# Fitting a helical minibinder to a Flexivirga flavin oxidoreductase

The target is a flavin oxidoreductase from Flexivirga, and the sequence shown may be one domain of it.

Target sequence: MSESAVDPDLRAAFRNAVFSTWVICAADGPRPVGFTAISVVSVSVEPPLVSFNLSRTSSSRPTIERTGRISLHLLADHQDHLARRFAGDRRARFASSDHWHWHPDGLPGLRDVAVRLTAEVAGSFDAGDSLVITARVTDQQRGQGNPLLHHAGTYRALDHTPSLVLQEESA

The binder, a 69-residue miniprotein, meets it with two helices.

Starting binder: NEEKKEELEKEFKKLIKQLGAVSDELKEVKKKRKENGDDDEDEKEEIKLQTQADQLQAQIQAVAEKLES

Structure prediction before any mutation:
Amino acid sequence: MSESAVDPDLRAAFRNAVFSTWVICAADGPRPVGFTAISVVSVSVEPPLVSFNLSRTSSSRPTIERTGRISLHLLADHQDHLARRFAGDRRARFASSDHWHWHPDGLPGLRDVAVRLTAEVAGSFDAGDSLVITARVTDQQRGQGNPLLHHAGTYRALDHTPSLVLQEESA
Amino acid sequence: NEEKKEELEKEFKKLIKQLGAVSDELKEVKKKRKENGDDDEDEKEEIKLQTQADQLQAQIQAVAEKLES
Repeated sequence: MSESAVDPDLRAAFRNAVFSTWVICAADGPRPVGFTAISVVSVSVEPPLVSFNLSRTSSSRPTIERTGRISLHLLADHQDHLARRFAGDRRARFASSDHWHWHPDGLPGLRDVAVRLTAEVAGSFDAGDSLVITARVTDQQRGQGNPLLHHAGTYRALDHTPSLVLQEESA
Repeated sequence: NEEKKEELEKEFKKLIKQLGAVSDELKEVKKKRKENGDDDEDEKEEIKLQTQADQLQAQIQAVAEKLES
């Protein structure tokens, strides 16, 4: 991540924020791309929309723009290695088949993730050094496990200490 | 060459379609086993279909890797 284009005060302000960790994938036929994202949020229930930020220089951007279809993978808390892989050298991202497969929808599927969404790009908005992408969710698959979090430059699991607020709604 | 690349892309699309069909059959067999209880023939059918899906996955990956070279 380049520091030359980012306001230092904004970085400091967000360092202690917690984000869920996703990997977003696309494919041009048999040519997969993907990258690690900490900006995935739910935007709307009806229609079902999500958003995420996409760097203008992302190697995944041309494929996403041309094909308009993506898969989004909420990583499980044991998958920090995948988060690093898809944030690193693009040549390594899909080099091994141990962590991913071709899903029947023609997009990459990451193994054992907490959630997989399939979506179609709905909009793109200029946002300085990035684009804000909105996408309409067309399918979802829920897996097992707790999410991988990102905090202060590190990947972390959820704290399992119970909270009375979270436990209040028993069946 | 371009003829070989076109042939491989056609094969990739064919294999993805076959994987979808096997995936649908797997869903049906798993549903049948859940509703009717386990028997030997349904278990054997699920194993057969899973093996086919695994083989298709390997073929898809091999074709995709050839297209990247």

The site has two parts. One runs from target Asp28 to Pro32, with Gly29 and Pro30 in a loop. The other includes target Ser97, the strand from Trp100 to His103, the loop residue Pro104 and Gly106.

Every structure and binding effect described here is computed, and none is measured. Each mutant is made from, and compared with, the best design so far, called the parent.

## Around the target's Pro30 loop

The first mutant combines Glu9Lys, Phe12Arg and Gly20Lys in binder helix 1. Glu9 forms a salt bridge with target Arg31, Phe12 rests against target Gly29, Pro30 and Trp102, and Gly20 grazes target Pro104. The predicted affinity conferred by these substitutions trails the parent's by a wide margin, and no reliable pose emerges. Putting positive charge beside an arginine and on a nonpolar patch could both be costly, but the effects cannot be separated.

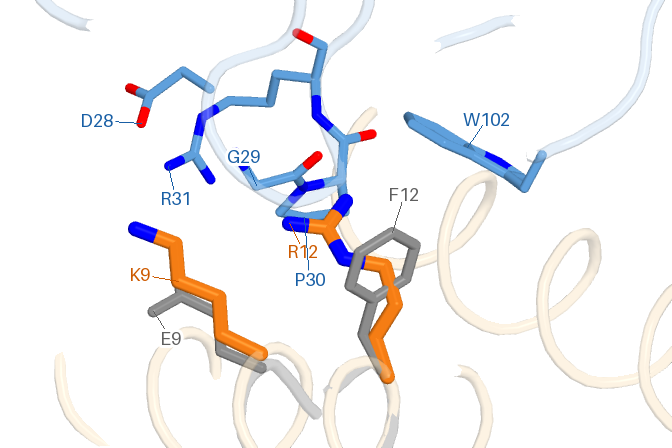
Phe12Arg and Glu9Lys laid onto the parent's pose near target Asp28, Pro30, Arg31 and Trp102, with old side chains gray, new ones orange and target residues blue. Throughout, dashed lines are the polar contacts of just the one model drawn; the discussion ignores those that don't recur across predictions.

Glu9Leu and Phe12Leu replace the same salt-bridging acid and aromatic ring, while Ala64Gly alters a helix 2 residue that brushes target Pro30 and Trp102. Predicted affinity for this mutant falls steeply, and its placement is uncertain. Leucine lacks a ring's flat face, and glycine tends to loosen helices, so several causes are plausible.

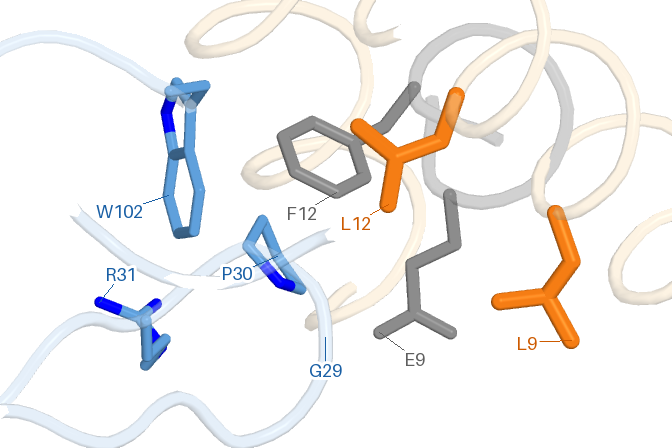
Phe12Leu and Glu9Leu beside target Gly29, Pro30, Arg31 and Trp102.

Phe12Tyr alone adds a hydroxyl to the ring lying against target Gly29, Pro30 and Trp102. With this substitution on the binder, modelled binding is far below the parent's, with no trustworthy pose. The pocket probably has no room or hydrogen-bonding partner for the hydroxyl. The starting design remains the parent.

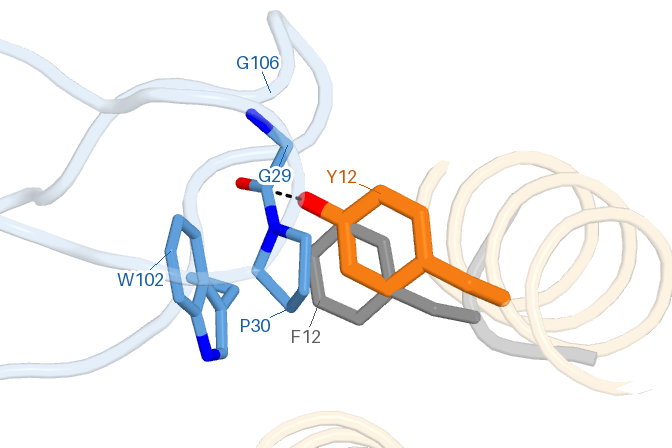
Phe12Tyr among target Gly29, Pro30, Trp102 and Gly106.

## Along the target's Trp100 strand and Pro104 loop

Gln61Phe changes a helix 2 residue that only skims target Ser97, Trp100 and Trp102. Given this substitution, the model expects improved binding. The new ring packs against all of these and target His101, probably covering aromatic surface that the flexible, polar glutamine leaves exposed. This mutant becomes the parent.

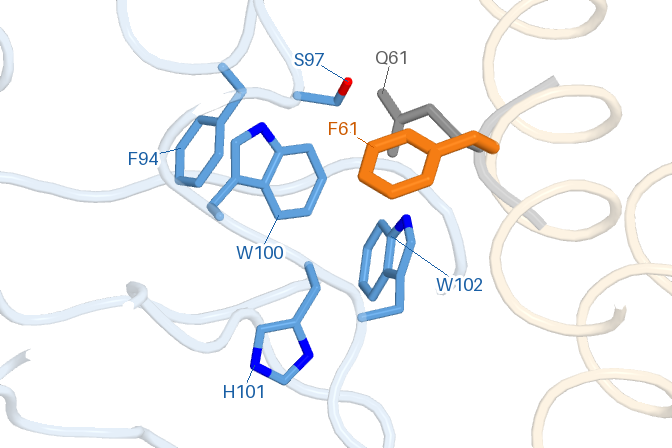
Gln61Phe beside target Ser97, Trp100, His101 and Trp102.

Binder Ile16 sits against target Gly106, and binder Leu67 against target Pro30. Carrying Ile16Ser and Leu67Met, the design is predicted to bind much more weakly than the parent, and it has no dependable pose. Glycine offers bare backbone for a bulky neighbor to cover, so small, polar serine may leave a gap, though the methionine could also contribute.

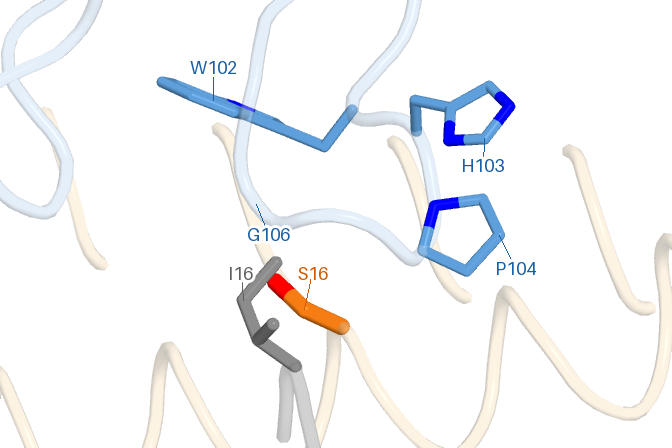
Ile16Ser near target Trp102, Pro104 and Gly106.

Leu19Ile and Phe61Leu alter the binder's contact with target Pro104 and its ring against target Ser97, Trp100, His101 and Trp102. The computed affinity of the pair falls short of the parent's. Ile19 just reaches target Trp102 and Pro104, and Leu61 keeps only Trp100. Binder Ile16 gains packing on target Trp102, apparently too little to compensate.

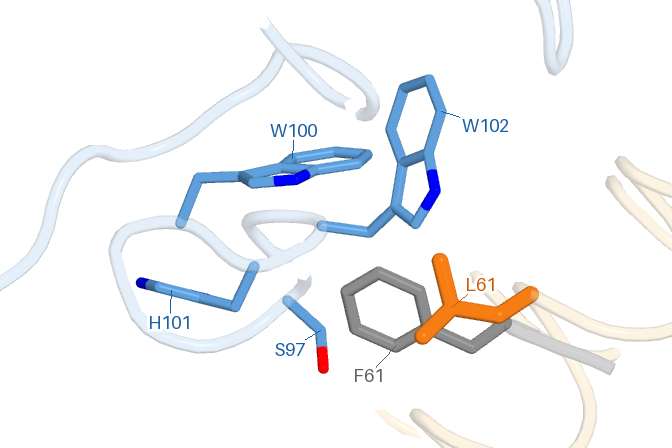
Phe61Leu beside target Ser97, Trp100, His101 and Trp102.

Lys5Glu, Gln57Asn and Glu68Met come together. In this parent, Lys5 has no steady target contact, and Glu68 grazes target Pro30 and Arg31. Gln57 packs against target His101 and Trp102 and hydrogen-bonds to the Trp102 backbone. Predicted affinity stays about the same. Glu5 gains a salt bridge with target Arg31, the shorter Asn57 keeps the hydrogen bond but loses the packing, and Met68 remains marginal. Gain and loss may cancel, or both may be small, and the parent is kept.

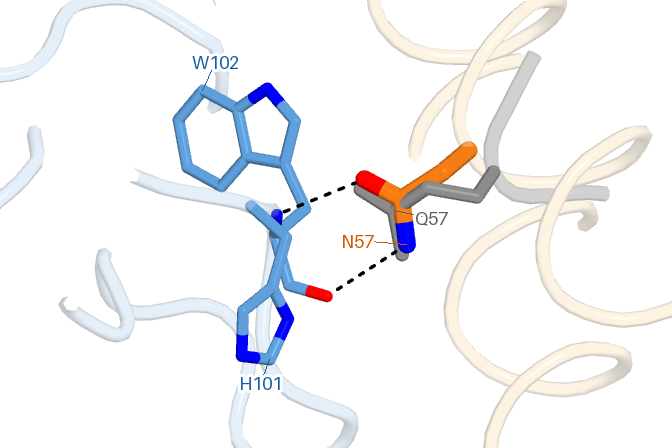
Gln57Asn beside target His101 and Trp102.

Leu19Ala shortens the side chain on target Pro104, and Phe61Tyr adds a hydroxyl to the ring beside target Trp100. With both on the binder, predicted binding is sharply down, and the pose is unresolved. Lost cover on the proline, a poorly accommodated hydroxyl, or both could be responsible.

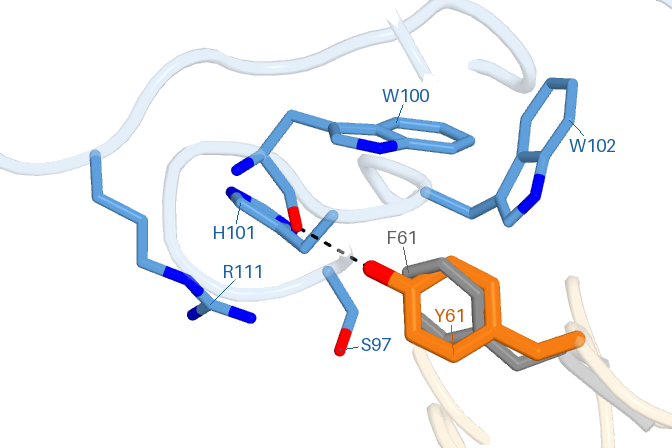
Phe61Tyr near target Ser97, Trp100, His101, Trp102 and Arg111.

Leu19Tyr and Gly20Tyr place large rings where leucine rests on target Pro104 and glycine scarcely meets it. Given these substitutions, the model expects greatly diminished binding and finds no convincing pose. Crowding against the loop is a likely explanation, although neither tyrosine is tested alone.

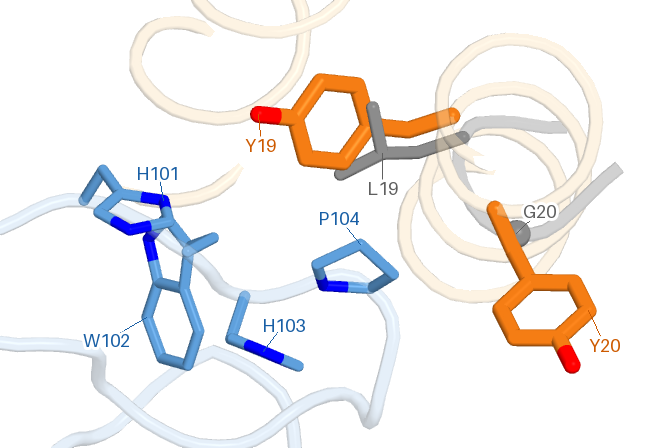
Leu19Tyr and Gly20Tyr near target His101, Trp102, His103 and Pro104.

Phe61Leu now appears alone, replacing the ring that spans target Ser97, Trp100, His101 and Trp102. Carrying it, the design is expected to be a weaker binder than the parent. Leucine again packs only against target Trp100, suggesting that its branched shape fits this surface less well than a flat ring. This substitution could account for the earlier decline alongside Leu19Ile. The Gln61Phe design remains the parent.

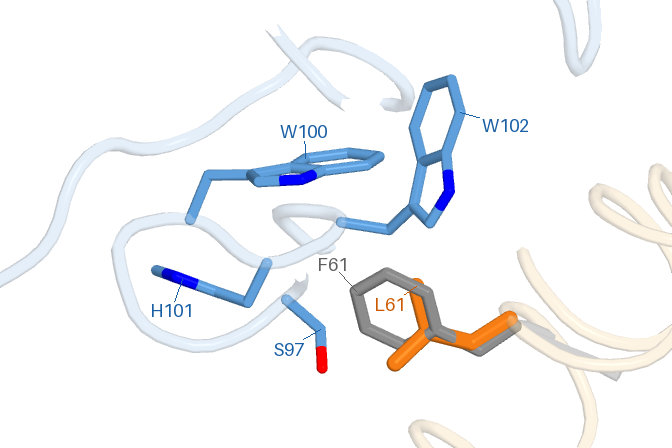
Phe61Leu with target Ser97, Trp100, His101 and Trp102.

## Between target Pro30 and Trp102

Phe12Leu, Ile60Asp and Leu67Tyr change three nonpolar binder contacts: Phe12 on target Gly29, Pro30 and Trp102, Ile60 on Trp102, and Leu67 on Pro30. Their predicted affinity lies far behind the parent's, with no credible pose. Burying aspartate against tryptophan would strip water from a charge without supplying a partner, but the other substitutions may matter as much.

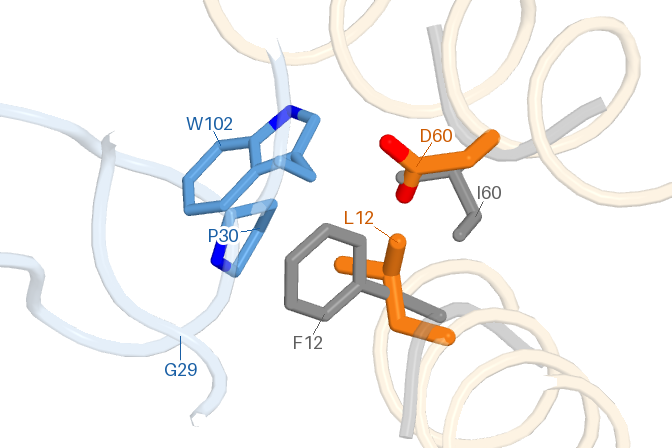
Phe12Leu and Ile60Asp laid onto the parent's pose beside target Gly29, Pro30 and Trp102.

Ile60Leu reshapes the side chain on target Trp102, and Ala64Thr enlarges one that lightly touches target Pro30 and Trp102. Predicted affinity for this mutant rises greatly. Leu60 keeps the tryptophan contact, while Thr64 hydrogen-bonds to target Trp102 and the Pro30 backbone. Binder Glu9 and Val63 also settle against target Pro30. Threonine's hydroxyl can both donate and accept hydrogen bonds, which may help it link the two parts of the site, but credit belongs to the pair. Both substitutions enter the parent.

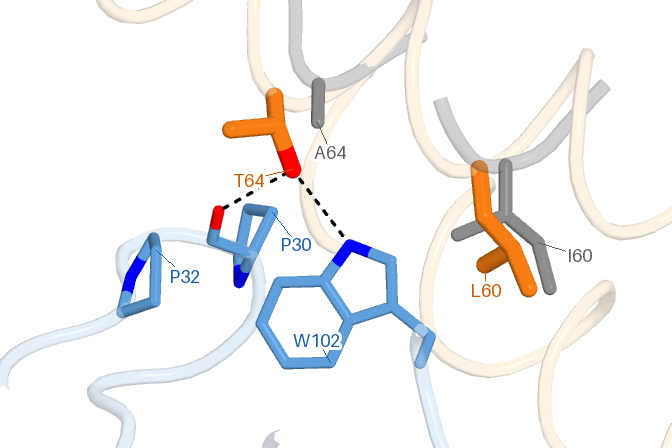
Ala64Thr and Ile60Leu near target Pro30, Pro32 and Trp102.

## The rim, from target Asp28 to His101, and the pockets beside it

The next mutant carries Glu9Arg, Ala53Tyr and Gln57Asn. Glu9 lies against target Pro30 and pairs with Arg31, Ala53 has no steady contact, and Gln57 packs on target His101 and Trp102 while bonding to the latter's backbone. With these on the binder, computed binding is up relative to the parent, and all three are carried forward.

Arg9 keeps the proline contact and forms a salt bridge with target Asp28, despite lying near the like charge of Arg31. Tyr53 packs against target His101 and Pro104 and hydrogen-bonds to His101 and the Trp102 backbone, while Asn57 retains glutamine's contacts. Binder Leu19 adds packing on target His103, and binder Leu67 on target Arg31. Binder Thr64 packs against target Pro30 but loses its bond to Trp102. The surface covered by tyrosine and the new charge pairing are plausible contributors, though neither is isolated.

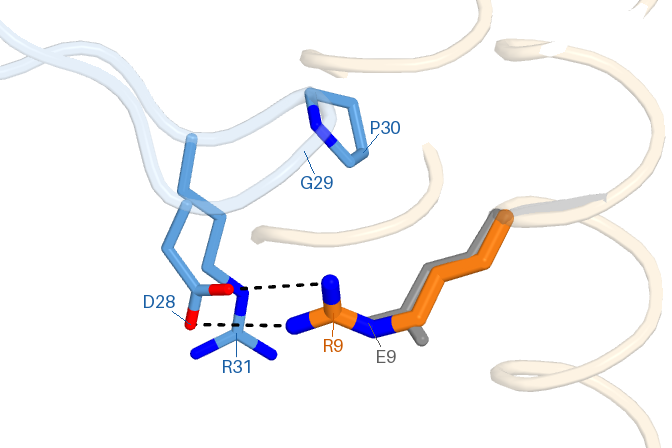
Glu9Arg beside target Asp28, Gly29, Pro30 and Arg31.

Lys5Arg changes a binder residue that now sits close to the like-charged target Arg31. Given this substitution, the model expects essentially unaltered binding. Arginine leaves the same charge in the same neighborhood, probably changing little, and the parent keeps lysine.

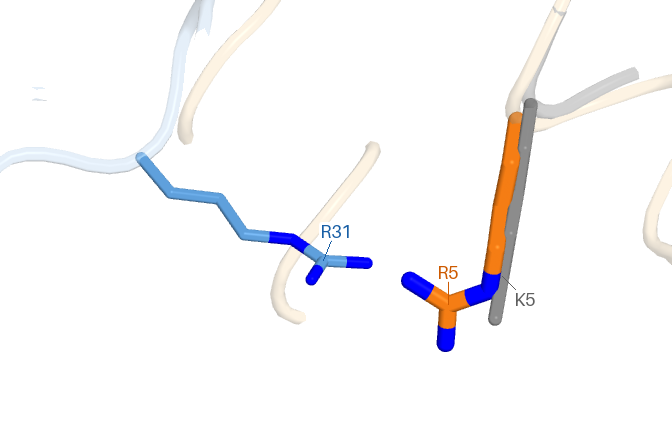
Lys5Arg near target Arg31.

Phe12Gln and Leu67Gln put amides in place of the ring on target Gly29, Pro30 and Trp102 and the leucine on target Pro30 and Arg31. Carrying both, the binder is predicted to be far weaker than the parent. Gln67 keeps leucine's contacts. Gln12 packs on target Gly29 and Pro30 and hydrogen-bonds to the Gly29 backbone, but no longer reaches Trp102. Binder Thr64 regains its bond to target Trp102, and binder Arg9 is no longer close to target Arg31. However, binder Leu19 loses target His103, and binder Tyr53 loses its backbone bond. The added hydrogen bonds seem a poor exchange for nonpolar packing, with the cost at each position unknown.

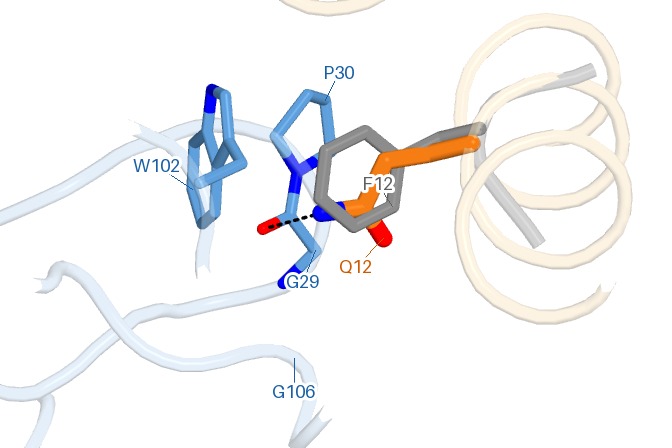
Phe12Gln among target Gly29, Pro30, Trp102 and Gly106.

Glu68Met alone replaces a residue with no steady target contact in this parent. The modelled affinity it confers roughly equals the parent's. Methionine only brushes target Arg31 and Pro32, so it is probably too peripheral to bury much surface. Binder Thr64 gains packing on target Pro32 and a bond to Trp102 without evident benefit, and the substitution is not retained.

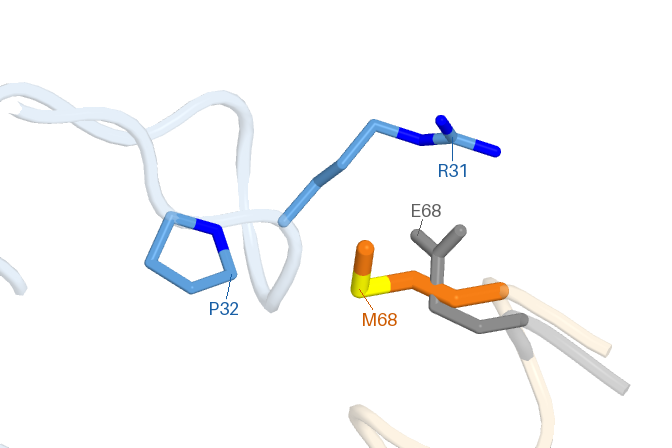
Glu68Met beside target Arg31 and Pro32.

Phe61His puts a smaller, more polar ring against target Ser97, Trp100, His101 and Trp102. Predicted affinity for this mutant is about unchanged. Histidine keeps only target Ser97 and Trp100, while binder Thr64 regains its bond to target Trp102 and binder Tyr53 loses its backbone bond. A flat ring may preserve packing that leucine cannot, although leucine was tested in an earlier parent. Phenylalanine stays.

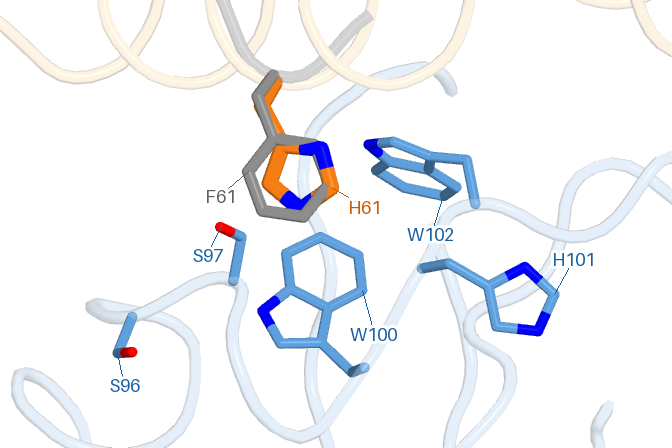
Phe61His near target Ser97, Trp100, His101 and Trp102.

## The whole interface

The best design carries Glu9Arg, Ala53Tyr, Gln57Asn, Ile60Leu, Gln61Phe and Ala64Thr. It is predicted to bind far better than the starting design, and its interface is modelled with confidence.

Final binder: NEEKKEELRKEFKKLIKQLGAVSDELKEVKKKRKENGDDDEDEKEEIKLQTQYDQLNAQLFAVTEKLES

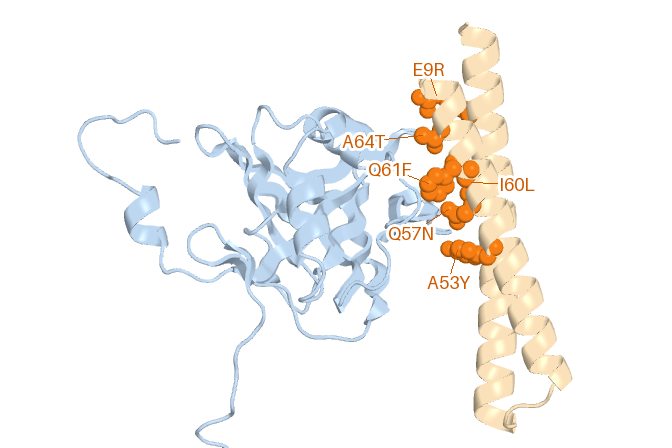
The whole final complex, with the target pale blue, the binder pale orange and side chains that differ from the start as orange spheres.

The predictions favor a nonpolar center over target Pro30 and Trp102. Binder position 12 wants phenylalanine, since every mutant replacing it fares much worse, even with tyrosine alone. Position 61 favors a flat ring, phenylalanine or histidine, against target Ser97 and Trp100. Leucine at 60 and threonine at 64 are favored together, covering the tryptophan and bonding to the Pro30 backbone.

Around that center, the predictions favor the combination of binder Arg9 facing target Asp28, Tyr53 along target His101, and Asn57 bonding to the target's backbone. They also support keeping aliphatic side chains at binder positions 16, 19 and 67, though these are only tested in combinations. Positions 5 and 68 appear to matter little. The changes to avoid, on this computed evidence, are charged or polar groups in place of the central nonpolar contacts, leucine at 61, and paired bulky rings at 19 and 20 beside target Pro104.